# Editing a nanobody against a Streptomyces minor tail protein

The target is a minor tail protein from Streptomyces, or possibly one domain of it: MTFAPRLWVVGEVVSAAIMNQEIRDQFNSMFDVWTPYTPVWTSSGTNPNLGNGTVVARYMKVGRTCRVVVRQTMGSTTTYGTGAYLWTLPFTASSAATIDYLGSARLTGTDAWFGQCVASTGGTQFSPVFPASATNTRSATQSGTVPETLAAGHVLRMSLEYQTAT

The starting nanobody, numbered sequentially rather than by an antibody scheme: QVQLVESGGALVQPGGSLRLSCAASGFTFPIPVMRWYRQAPGKEREWVAGIAIGLGITSYEDSVEGRFTISRDDARNTVYLQMNSLKPEDTAVYYCAADTLRGPRSSYEYWGQGTQVTVSS

Backbone model:
């Protein structure tokens, strides 16, 4: 939602309807449940397919600030493609500041893995990074085998805050 | 009209190098993901390398990692595949593909016509 506050003019009559719309409803939007969206799971290699897995994703946007949360559970018919994984953002990231956006990631598989989400300025996607393996703690972008081989029942949780282009 | 044009395919000796180009035109927005595929005679088309343009994330099929490098020229909307230490097994038609994501919820690829790479003595 693009933020477009009301321009007030001298002498205008202030009604309850105006006060509710311009003040009450604006504040209430900060307490509403977050908006569902469906991120697209892609790869720099061949695309994965979620199959019978599930994804639940929501965002909250105030002005140009957007928070995103995603939970994805791999199913028995999920295919993993090749290459490094990306998910789409609900809104294009701003390119006005040449900075990357960082968030959190967690994969619960055979082990639990801590990671970060990364999105670039002007981008439409974000990626989780994790330790490359149990014996290599250098970070690598998640794939079907990083940080561990994905399987049915594995759960990926991601969150990110970023500035939107509008 | 959107178009992908590959070039740079040639006959080369084992151990040699080639640089493939994929020029994209007709797109009204930046392409999010570009990929190289190859198809040897009698074989299925296989993924070789890819780049997520926004994040600059590259990935490679195992048999080419360390030998091939995917890169981009943002100013010319062109993606390259630098192929070093070429082997006869790399002989194939190489295809460029652009995944436009057709908005945030779906995927759609455009394909080039391919360029022939032949590695033989």
């Amino acid at each position: 939602m693009t933020f477009a506050p009301r321009l007030w003019v001298v002498g205008e009559v202030v009604s309850a309807a105006i006060m509710n719309q311009e003040i009450r409803d604006q504040f209430n939007s900060m307490f509403d449940v977050w908006t569902p969206y469906t991120p697209v799971w892609t790869s720099s290699g061949t695309n994965p397919n979620l199959g019978n897995g599930t994804v639940v994703a929501r965002y909250m946007k105030v002005g140009r600030t957007c928070r995103v949360v995603v939970r994805q559970t791999m199913g028995s018919t999920t295919t993993y493609g090749t290459g490094a994984y990306l998910w789409t953002l609900p809104f294009t990231a701003s390119s006005a500041a040449t900075i990357d956006y960082l968030g959190s990631a967690r994969l619960t598989g055979t082990d639990a893995w801590f990671g970060q989400c990364v999105a670039s300025t002007g981008g439409t996607q974000f990626s989780p990074v994790f330790p490359a393996s149990a014996t290599n703690t250098r970070s690598a972008t998640q794939s079907g085998t990083v940080p561990e081989t994905l399987a049915a029942g594995h759960v990926l949780r991601m969150s990110l805050e970023y500035q939107t282009a509008t | 009209q959107v178009q992908l044009v590959e070039s740079g395919g040639a006959l080369v000796q084992p151990g040699g190098s080639l640089r493939l180009s994929c020029a994209a035109s007709g797109f009204t927005f930046p392409i999010p993901v570009m990929r190289w595929y190859r198809q040897a005679p009698g074989k299925e088309r296989e993924w070789v390398a890819g780049i997520a343009i926004g994040l600059g994330i590259t990935s490679y099929e195992d048999s080419v990692e360390g030998r091939f490098t995917i890169s981009r020229d943002d100013a010319r909307n062109t993606v390259y595949l630098q192929m070093n230490s070429l082997k006869p097994e790399d002989t194939a038609v190489y295809y460029c593909a652009a995944d436009t994501l057709r908005g945030p919820r779906s995927s759609y690829e455009y394909w080039g016509q391919g360029t022939q790479v032949t590695v033989s003595s």

All structures and binding changes here are computed predictions, with nothing measured in the lab.

## Step 1: Leu55 to Tyr

The binder's Leu55, in CDR2, rests against target Val118, Ala119, Ser120 and Phe126. Changing it to Tyr sharply weakens predicted affinity, so the starting sequence remains the working design. The variant has no reliable bound pose to inspect, but a longer, rigid ring with a hydroxyl may simply not fit where leucine does.

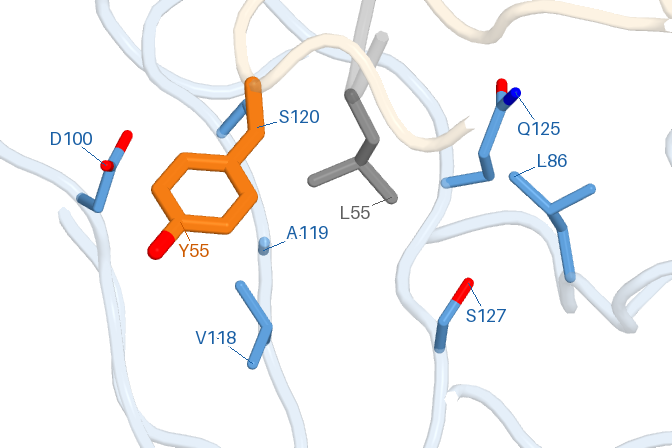
Leu55 to Tyr, with the old side chain gray, the new one orange, and target residues including Val118, Ala119 and Ser120 blue. The close-ups each come from a single predicted structure, whose polar contacts are dashed; the description keeps to bonds found in a majority of the models.

## Step 2: Val33 to Ile and Ala52 to Phe

Val33 in CDR1 grazes target Ser43, Ser44 and Gln125, while Ala52 in CDR2 sits against target Leu86. With Ile and Phe in their places, the binder is predicted to fall far short of the working design, and the pair is dropped. No dependable pose emerges. Phe adds much more bulk, but this step alone cannot assign blame.

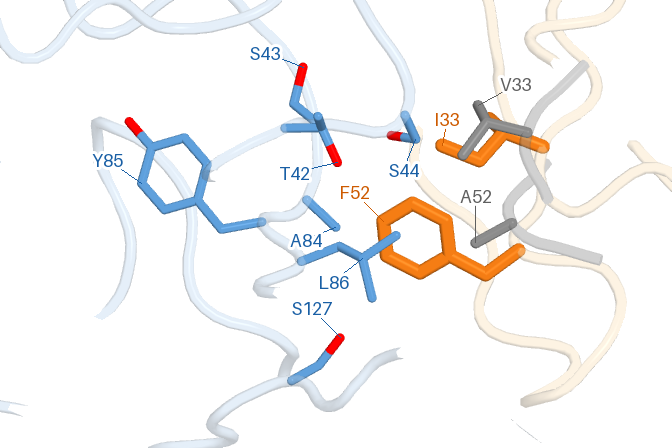
Val33 to Ile and Ala52 to Phe, near target Thr42, Ser43, Ser44 and Leu86.

## Step 3: Ala52 to Phe

Here only the alanine facing target Leu86 changes. The edit is computed to be strongly unfavorable and is discarded. The binder again cannot be placed with confidence, so Phe52 is enough to cause a large loss without Ile33. The likely reason is that a space suited to a methyl group is too tight for a phenyl ring.

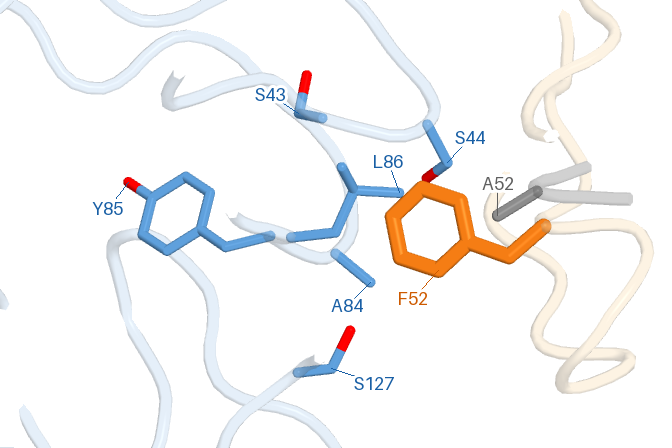
Ala52 to Phe beside target Ala84, Tyr85 and Leu86.

## Step 4: Arg105 to Ser

Arg105, in CDR3, makes no lasting contact with the target. Serine is expected to leave the binder holding on about as tightly, and the working design keeps Arg. Ser105 finds no steady partner either, which suggests that neither length nor positive charge matters much here in this design.

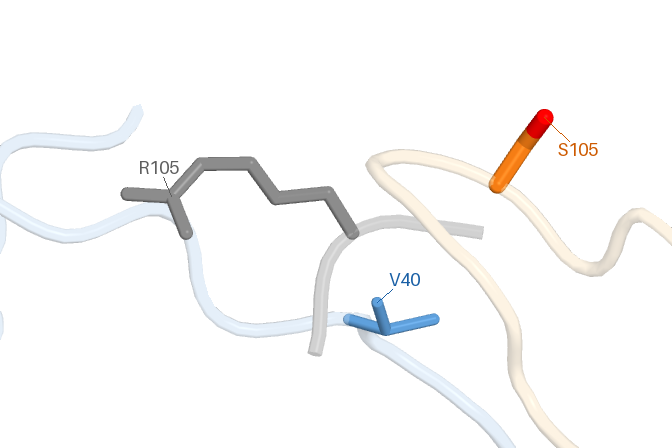
Arg105 to Ser near target Val40, with the old binder laid onto the new pose.

## Step 5: Ala52 to Phe and Gly103 to Ser

This step pairs the edit opposite target Leu86 with one at Gly103, a CDR3 residue with no consistent target contact. Predicted recognition of the target is far poorer, and neither edit stays. There is no trustworthy pose, just as with Phe52 alone. Ser103 does not rescue that edit, and its own effect is unknown.

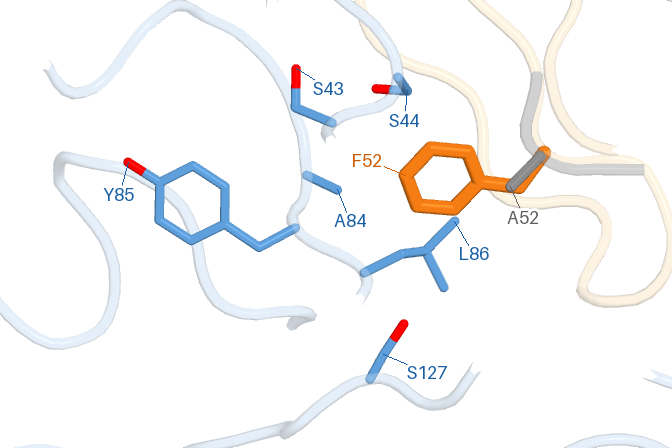
Ala52 to Phe, with target Ser44, Leu86 and Ser127 among the residues drawn.

## Step 6: Thr58 to Leu and Asp99 to Asn

Thr58 in CDR2 brushes target Ser44, and Asp99 in CDR3 hydrogen-bonds to target Asn47. The two edits leave predicted affinity roughly as is and are not adopted.

Leu58 has no steady contact, and Asn99 only skims target Thr42 and Asn47. Elsewhere, binder Val33 settles against target Ser44, and binder Trp47 trades target Thr46 for Gly83. The Asp99 hydrogen bond looks dispensable, although these shifts could be masking a cost.

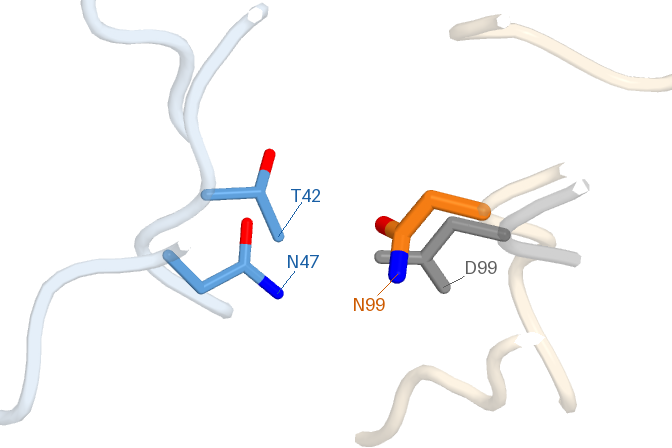
Asp99 to Asn next to target Thr42 and Asn47.

## Step 7: Ser107 to Tyr

Ser107, in CDR3, also hydrogen-bonds to target Asn47. With Tyr here, the modelled binder underperforms the working design, so Ser stays. The pose is too uncertain to give new contacts. Plausibly, with the loop arranged this way, a large ring cannot put its hydroxyl where serine's was.

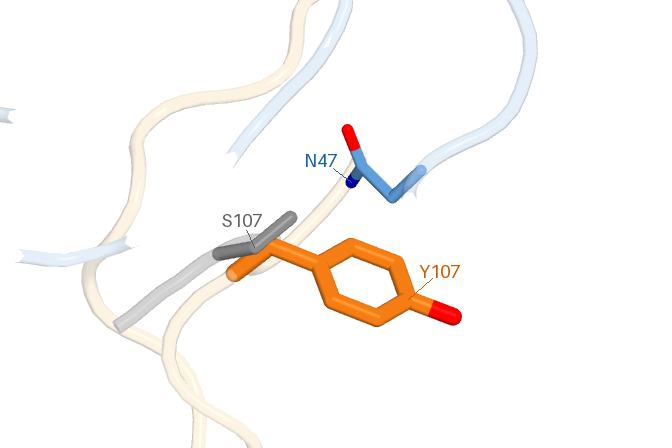
Ser107 to Tyr, shown with target Asn47.

## Step 8: Leu55 to Phe and Ile57 to Met

Both positions are in CDR2: Leu55 lies on the target patch around Val118, and Ile57 leans on target Thr141. The combination is predicted to be highly unfavorable and is set aside. No convincing complex forms, and the two effects cannot be separated. Still, both variants with a ring at position 55 fare badly, hinting that shape matters there beyond hydrophobicity.

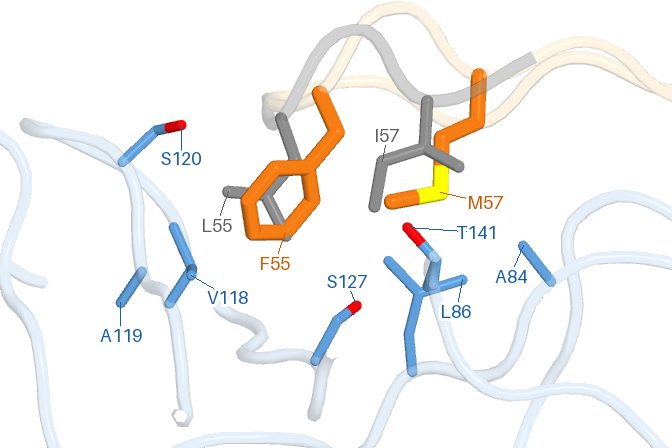
Leu55 to Phe and Ile57 to Met, with target Val118, Ala119, Ser120 and Thr141.

## Step 9: Arg35 to Glu and Ser106 to Met

Arg35 in CDR1 hydrogen-bonds to the backbone of target Ser43 and Gly45, lies against Gly45, and also bonds to Asn47. Ser106 in CDR3 just reaches target Val40. These edits are expected to leave the binder attached much less tightly, and both are rejected.

No reliable pose is available. I suspect Glu35, since a carboxylate cannot donate the hydrogen bonds that arginine offers to backbone carbonyls, but Met106 may contribute.

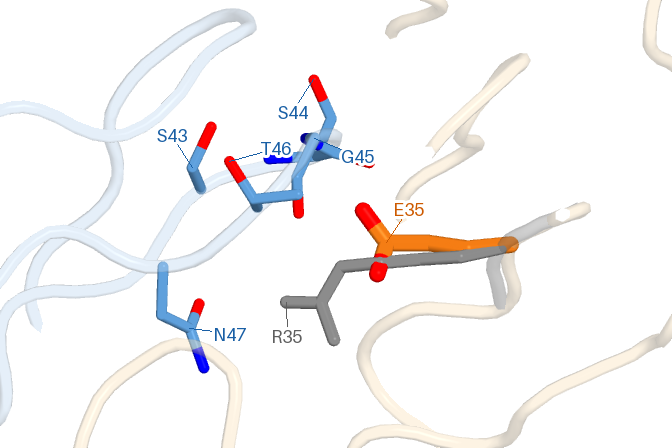
Arg35 to Glu by target Ser43, Gly45 and Asn47, with the variant laid onto the earlier design's pose.

## Step 10: Val33 to Met and Arg35 to Thr

In CDR1, Val33 lightly touches target Ser43, Ser44 and Gln125, next to Arg35 and its bonds to target Ser43, Gly45 and Asn47. In the double variant, computed recognition is much poorer, and the working design is unchanged. Its placement on the target is uncertain. Threonine is probably too short to replace arginine's network, though crowding by Met33 is also possible.

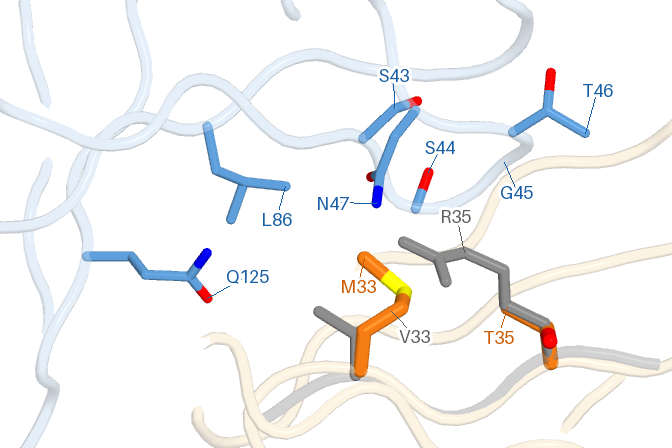
Val33 to Met and Arg35 to Thr near target Ser43, Gly45, Asn47 and Gln125, with the variant laid onto the earlier design's pose.

## Step 11: Val33 to Ile

This edit adds one carbon to the valine in loose contact with target Ser43, Ser44 and Gln125. It improves predicted affinity, and Ile33 enters the working design. The new side chain nestles against target Thr42, apparently filling a small gap while keeping valine's branched shape. That also supports Phe52 as the source of the loss in step 2.

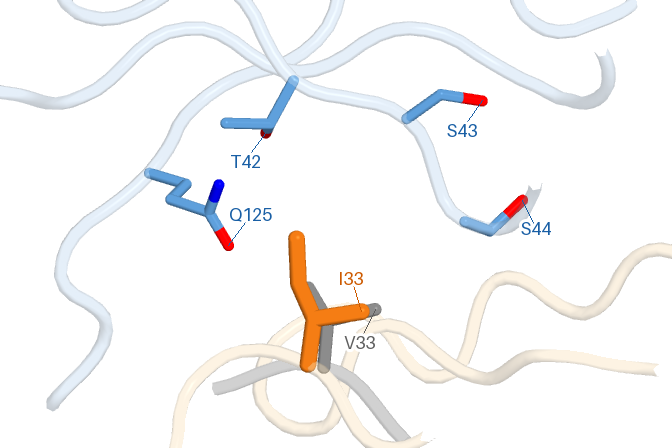
Val33 to Ile among target Thr42, Ser43, Ser44 and Gln125.

## Step 12: Thr58 to Lys and Ser59 to Ile

In CDR2, Thr58 only grazes target Ser44. Ser59 hydrogen-bonds to target Ser44 and the Ala84 backbone, and sits against Gly83. With both edited, the binder is predicted to trail the working design by a wide margin, so neither is kept.

The variant yields no dependable pose. Isoleucine lacks serine's hydroxyl and adds bulk near the target backbone, which could explain the loss, but the new charge at position 58 cannot be cleared.

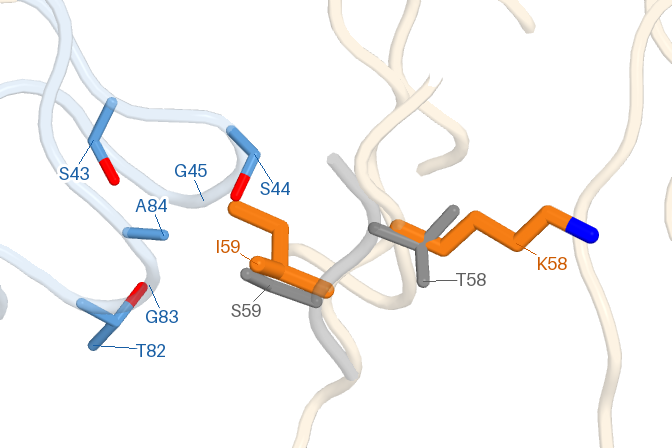
Thr58 to Lys and Ser59 to Ile near target Ser44, Gly83 and Ala84, with the variant laid onto the earlier design's pose.

## Step 13: Leu101 to Ile and Arg105 to Ser

In CDR3, Leu101 contacts target Thr42 and Gln125, while Arg105 still has no steady partner. Together the edits are computed to be favorable, and both join the working design.

Ile101 now presses on target Thr88, and Ser105 lies against target Thr38 and hydrogen-bonds to its backbone. Unedited residues gain contacts too: binder Pro104 meets target Tyr37 and bonds through its own backbone to target Thr88, while binder Pro32 meets target Gln125.

CDR3 seems to have settled differently onto the surface. Ser105 alone was neutral in step 4, before Ile33 was adopted, so the gain could come from Ile101 or from the combination.

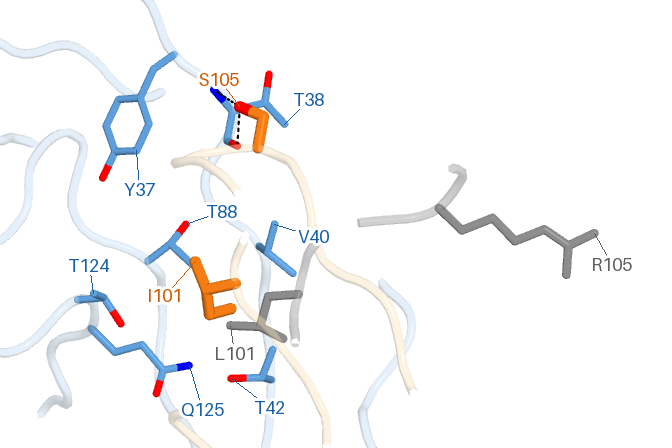
Leu101 to Ile and Arg105 to Ser, with target Tyr37, Thr38, Thr88 and Gln125.

## Step 14: Asp99 to Leu

This edit replaces the CDR3 aspartate that hydrogen-bonds to target Asn47 with a nonpolar residue of similar shape. It is expected to leave the binder gripping more tightly, and it is carried forward.

Leu99 gives up the bond and rests on target Thr42. Burying a carboxylate means stripping away its water, so nonpolar contact with the threonine may be the better bargain. That would fit step 6, where the variant with uncharged but polar Asn99 made only light contact here and gained nothing.

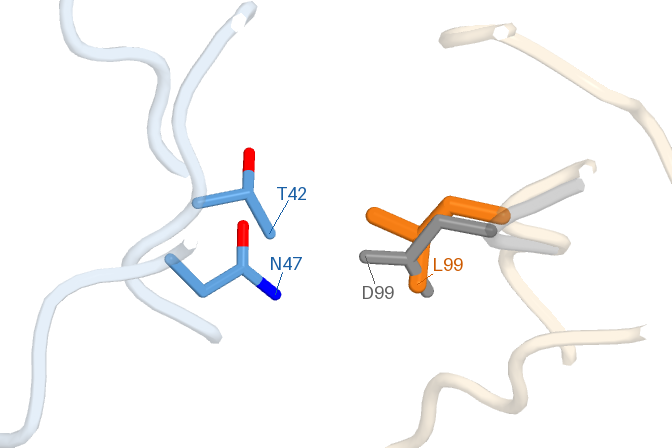
Asp99 to Leu beside target Thr42 and Asn47.

## Step 15: Ala52 to Phe

In the updated working design, CDR2's Ala52 still sits against target Leu86. With Phe, predicted recognition is far poorer, so Ala is retained. This time there is a pose, with the ring against target Leu86 and Gln125. Those contacts do not explain the loss, though making room for the ring may strain the surrounding fit.

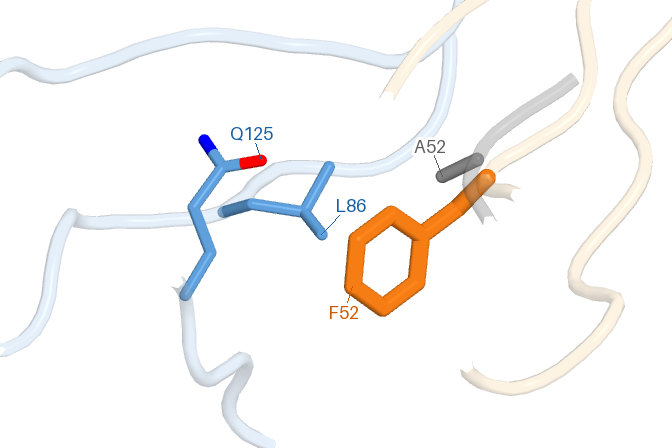
Ala52 to Phe with target Leu86 and Gln125.

## Step 16: Pro32 to Ser and Ser107 to Tyr

Pro32 in CDR1 lies against target Gln125. Ser107 in CDR3 by now only brushes target Val40. Making both edits improves predicted affinity, and the pair goes into the working design.

Ser32 hydrogen-bonds to target Thr124, and Tyr107 lies against Val40. Meanwhile, binder Pro30 loses its packing with target Thr124, as does binder Leu99 with target Thr42. Neither edit can take sole credit. Tyr107 hurt in step 7, where it replaced a serine bonded to target Asn47. With that bond already gone, the ring may cost less, or Ser32 may be compensating for it.

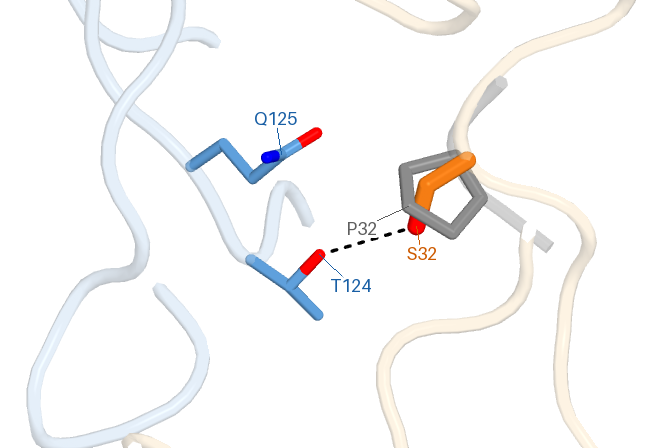
Pro32 to Ser next to target Thr124 and Gln125.

## The resulting design

The best design overall combines Pro32 to Ser, Val33 to Ile, Asp99 to Leu, Leu101 to Ile, Arg105 to Ser and Ser107 to Tyr. It is predicted to bind far better than the start, and its interface is modelled with confidence.

Its sequence: QVQLVESGGALVQPGGSLRLSCAASGFTFPISIMRWYRQAPGKEREWVAGIAIGLGITSYEDSVEGRFTISRDDARNTVYLQMNSLKPEDTAVYYCAALTIRGPSSYYEYWGQGTQVTVSS

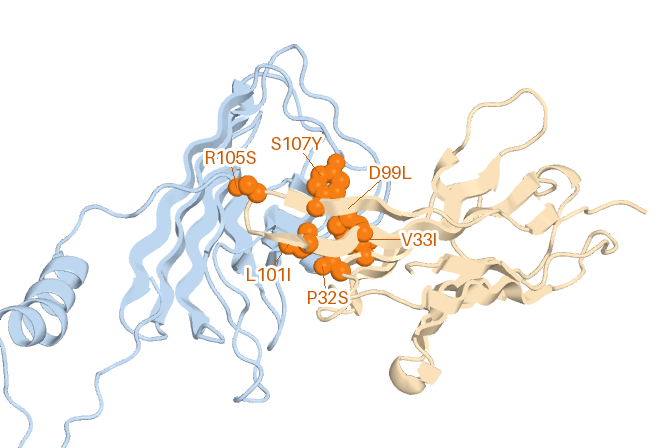
The whole final complex, with the target pale blue, the binder pale orange and the side chains that differ from the start as orange spheres.

## What this target wants from a binder

The predictions favor keeping the hydrogen bonds to the target stretch from Ser43 to Asn47. Binder Arg35 supplies a long donor and Ser59 a small hydroxyl, supported by the binder's framework aromatics Tyr37 and Trp47. Every variant lacking Arg35 or Ser59 fares far worse, although each carries a second edit.

In CDR2, they favor nonpolar side chains without rings: tiny Ala52 against target Leu86, Leu55 against target Val118 to Ser120, and Ile57 against target Thr141. Phe at 52 and Tyr at 55 are the clearest things to avoid.

The individually supported gains are branched aliphatic residues, Ile33 and Leu99. Both first pack against target Thr42, though Ile33 ends up on target Ser44 and Leu99 loses that packing.

The other predicted gains are best treated as pairs. Branched Ile101 with small, polar Ser105 brings CDR3, including Pro104, against target Tyr37, Thr38 and Thr88. Ser32 with Tyr107 adds a hydrogen bond to target Thr124 and an aromatic contact with target Val40. The predictions favor that tyrosine only in the company of the other edits, so avoid adding it alone to the starting nanobody.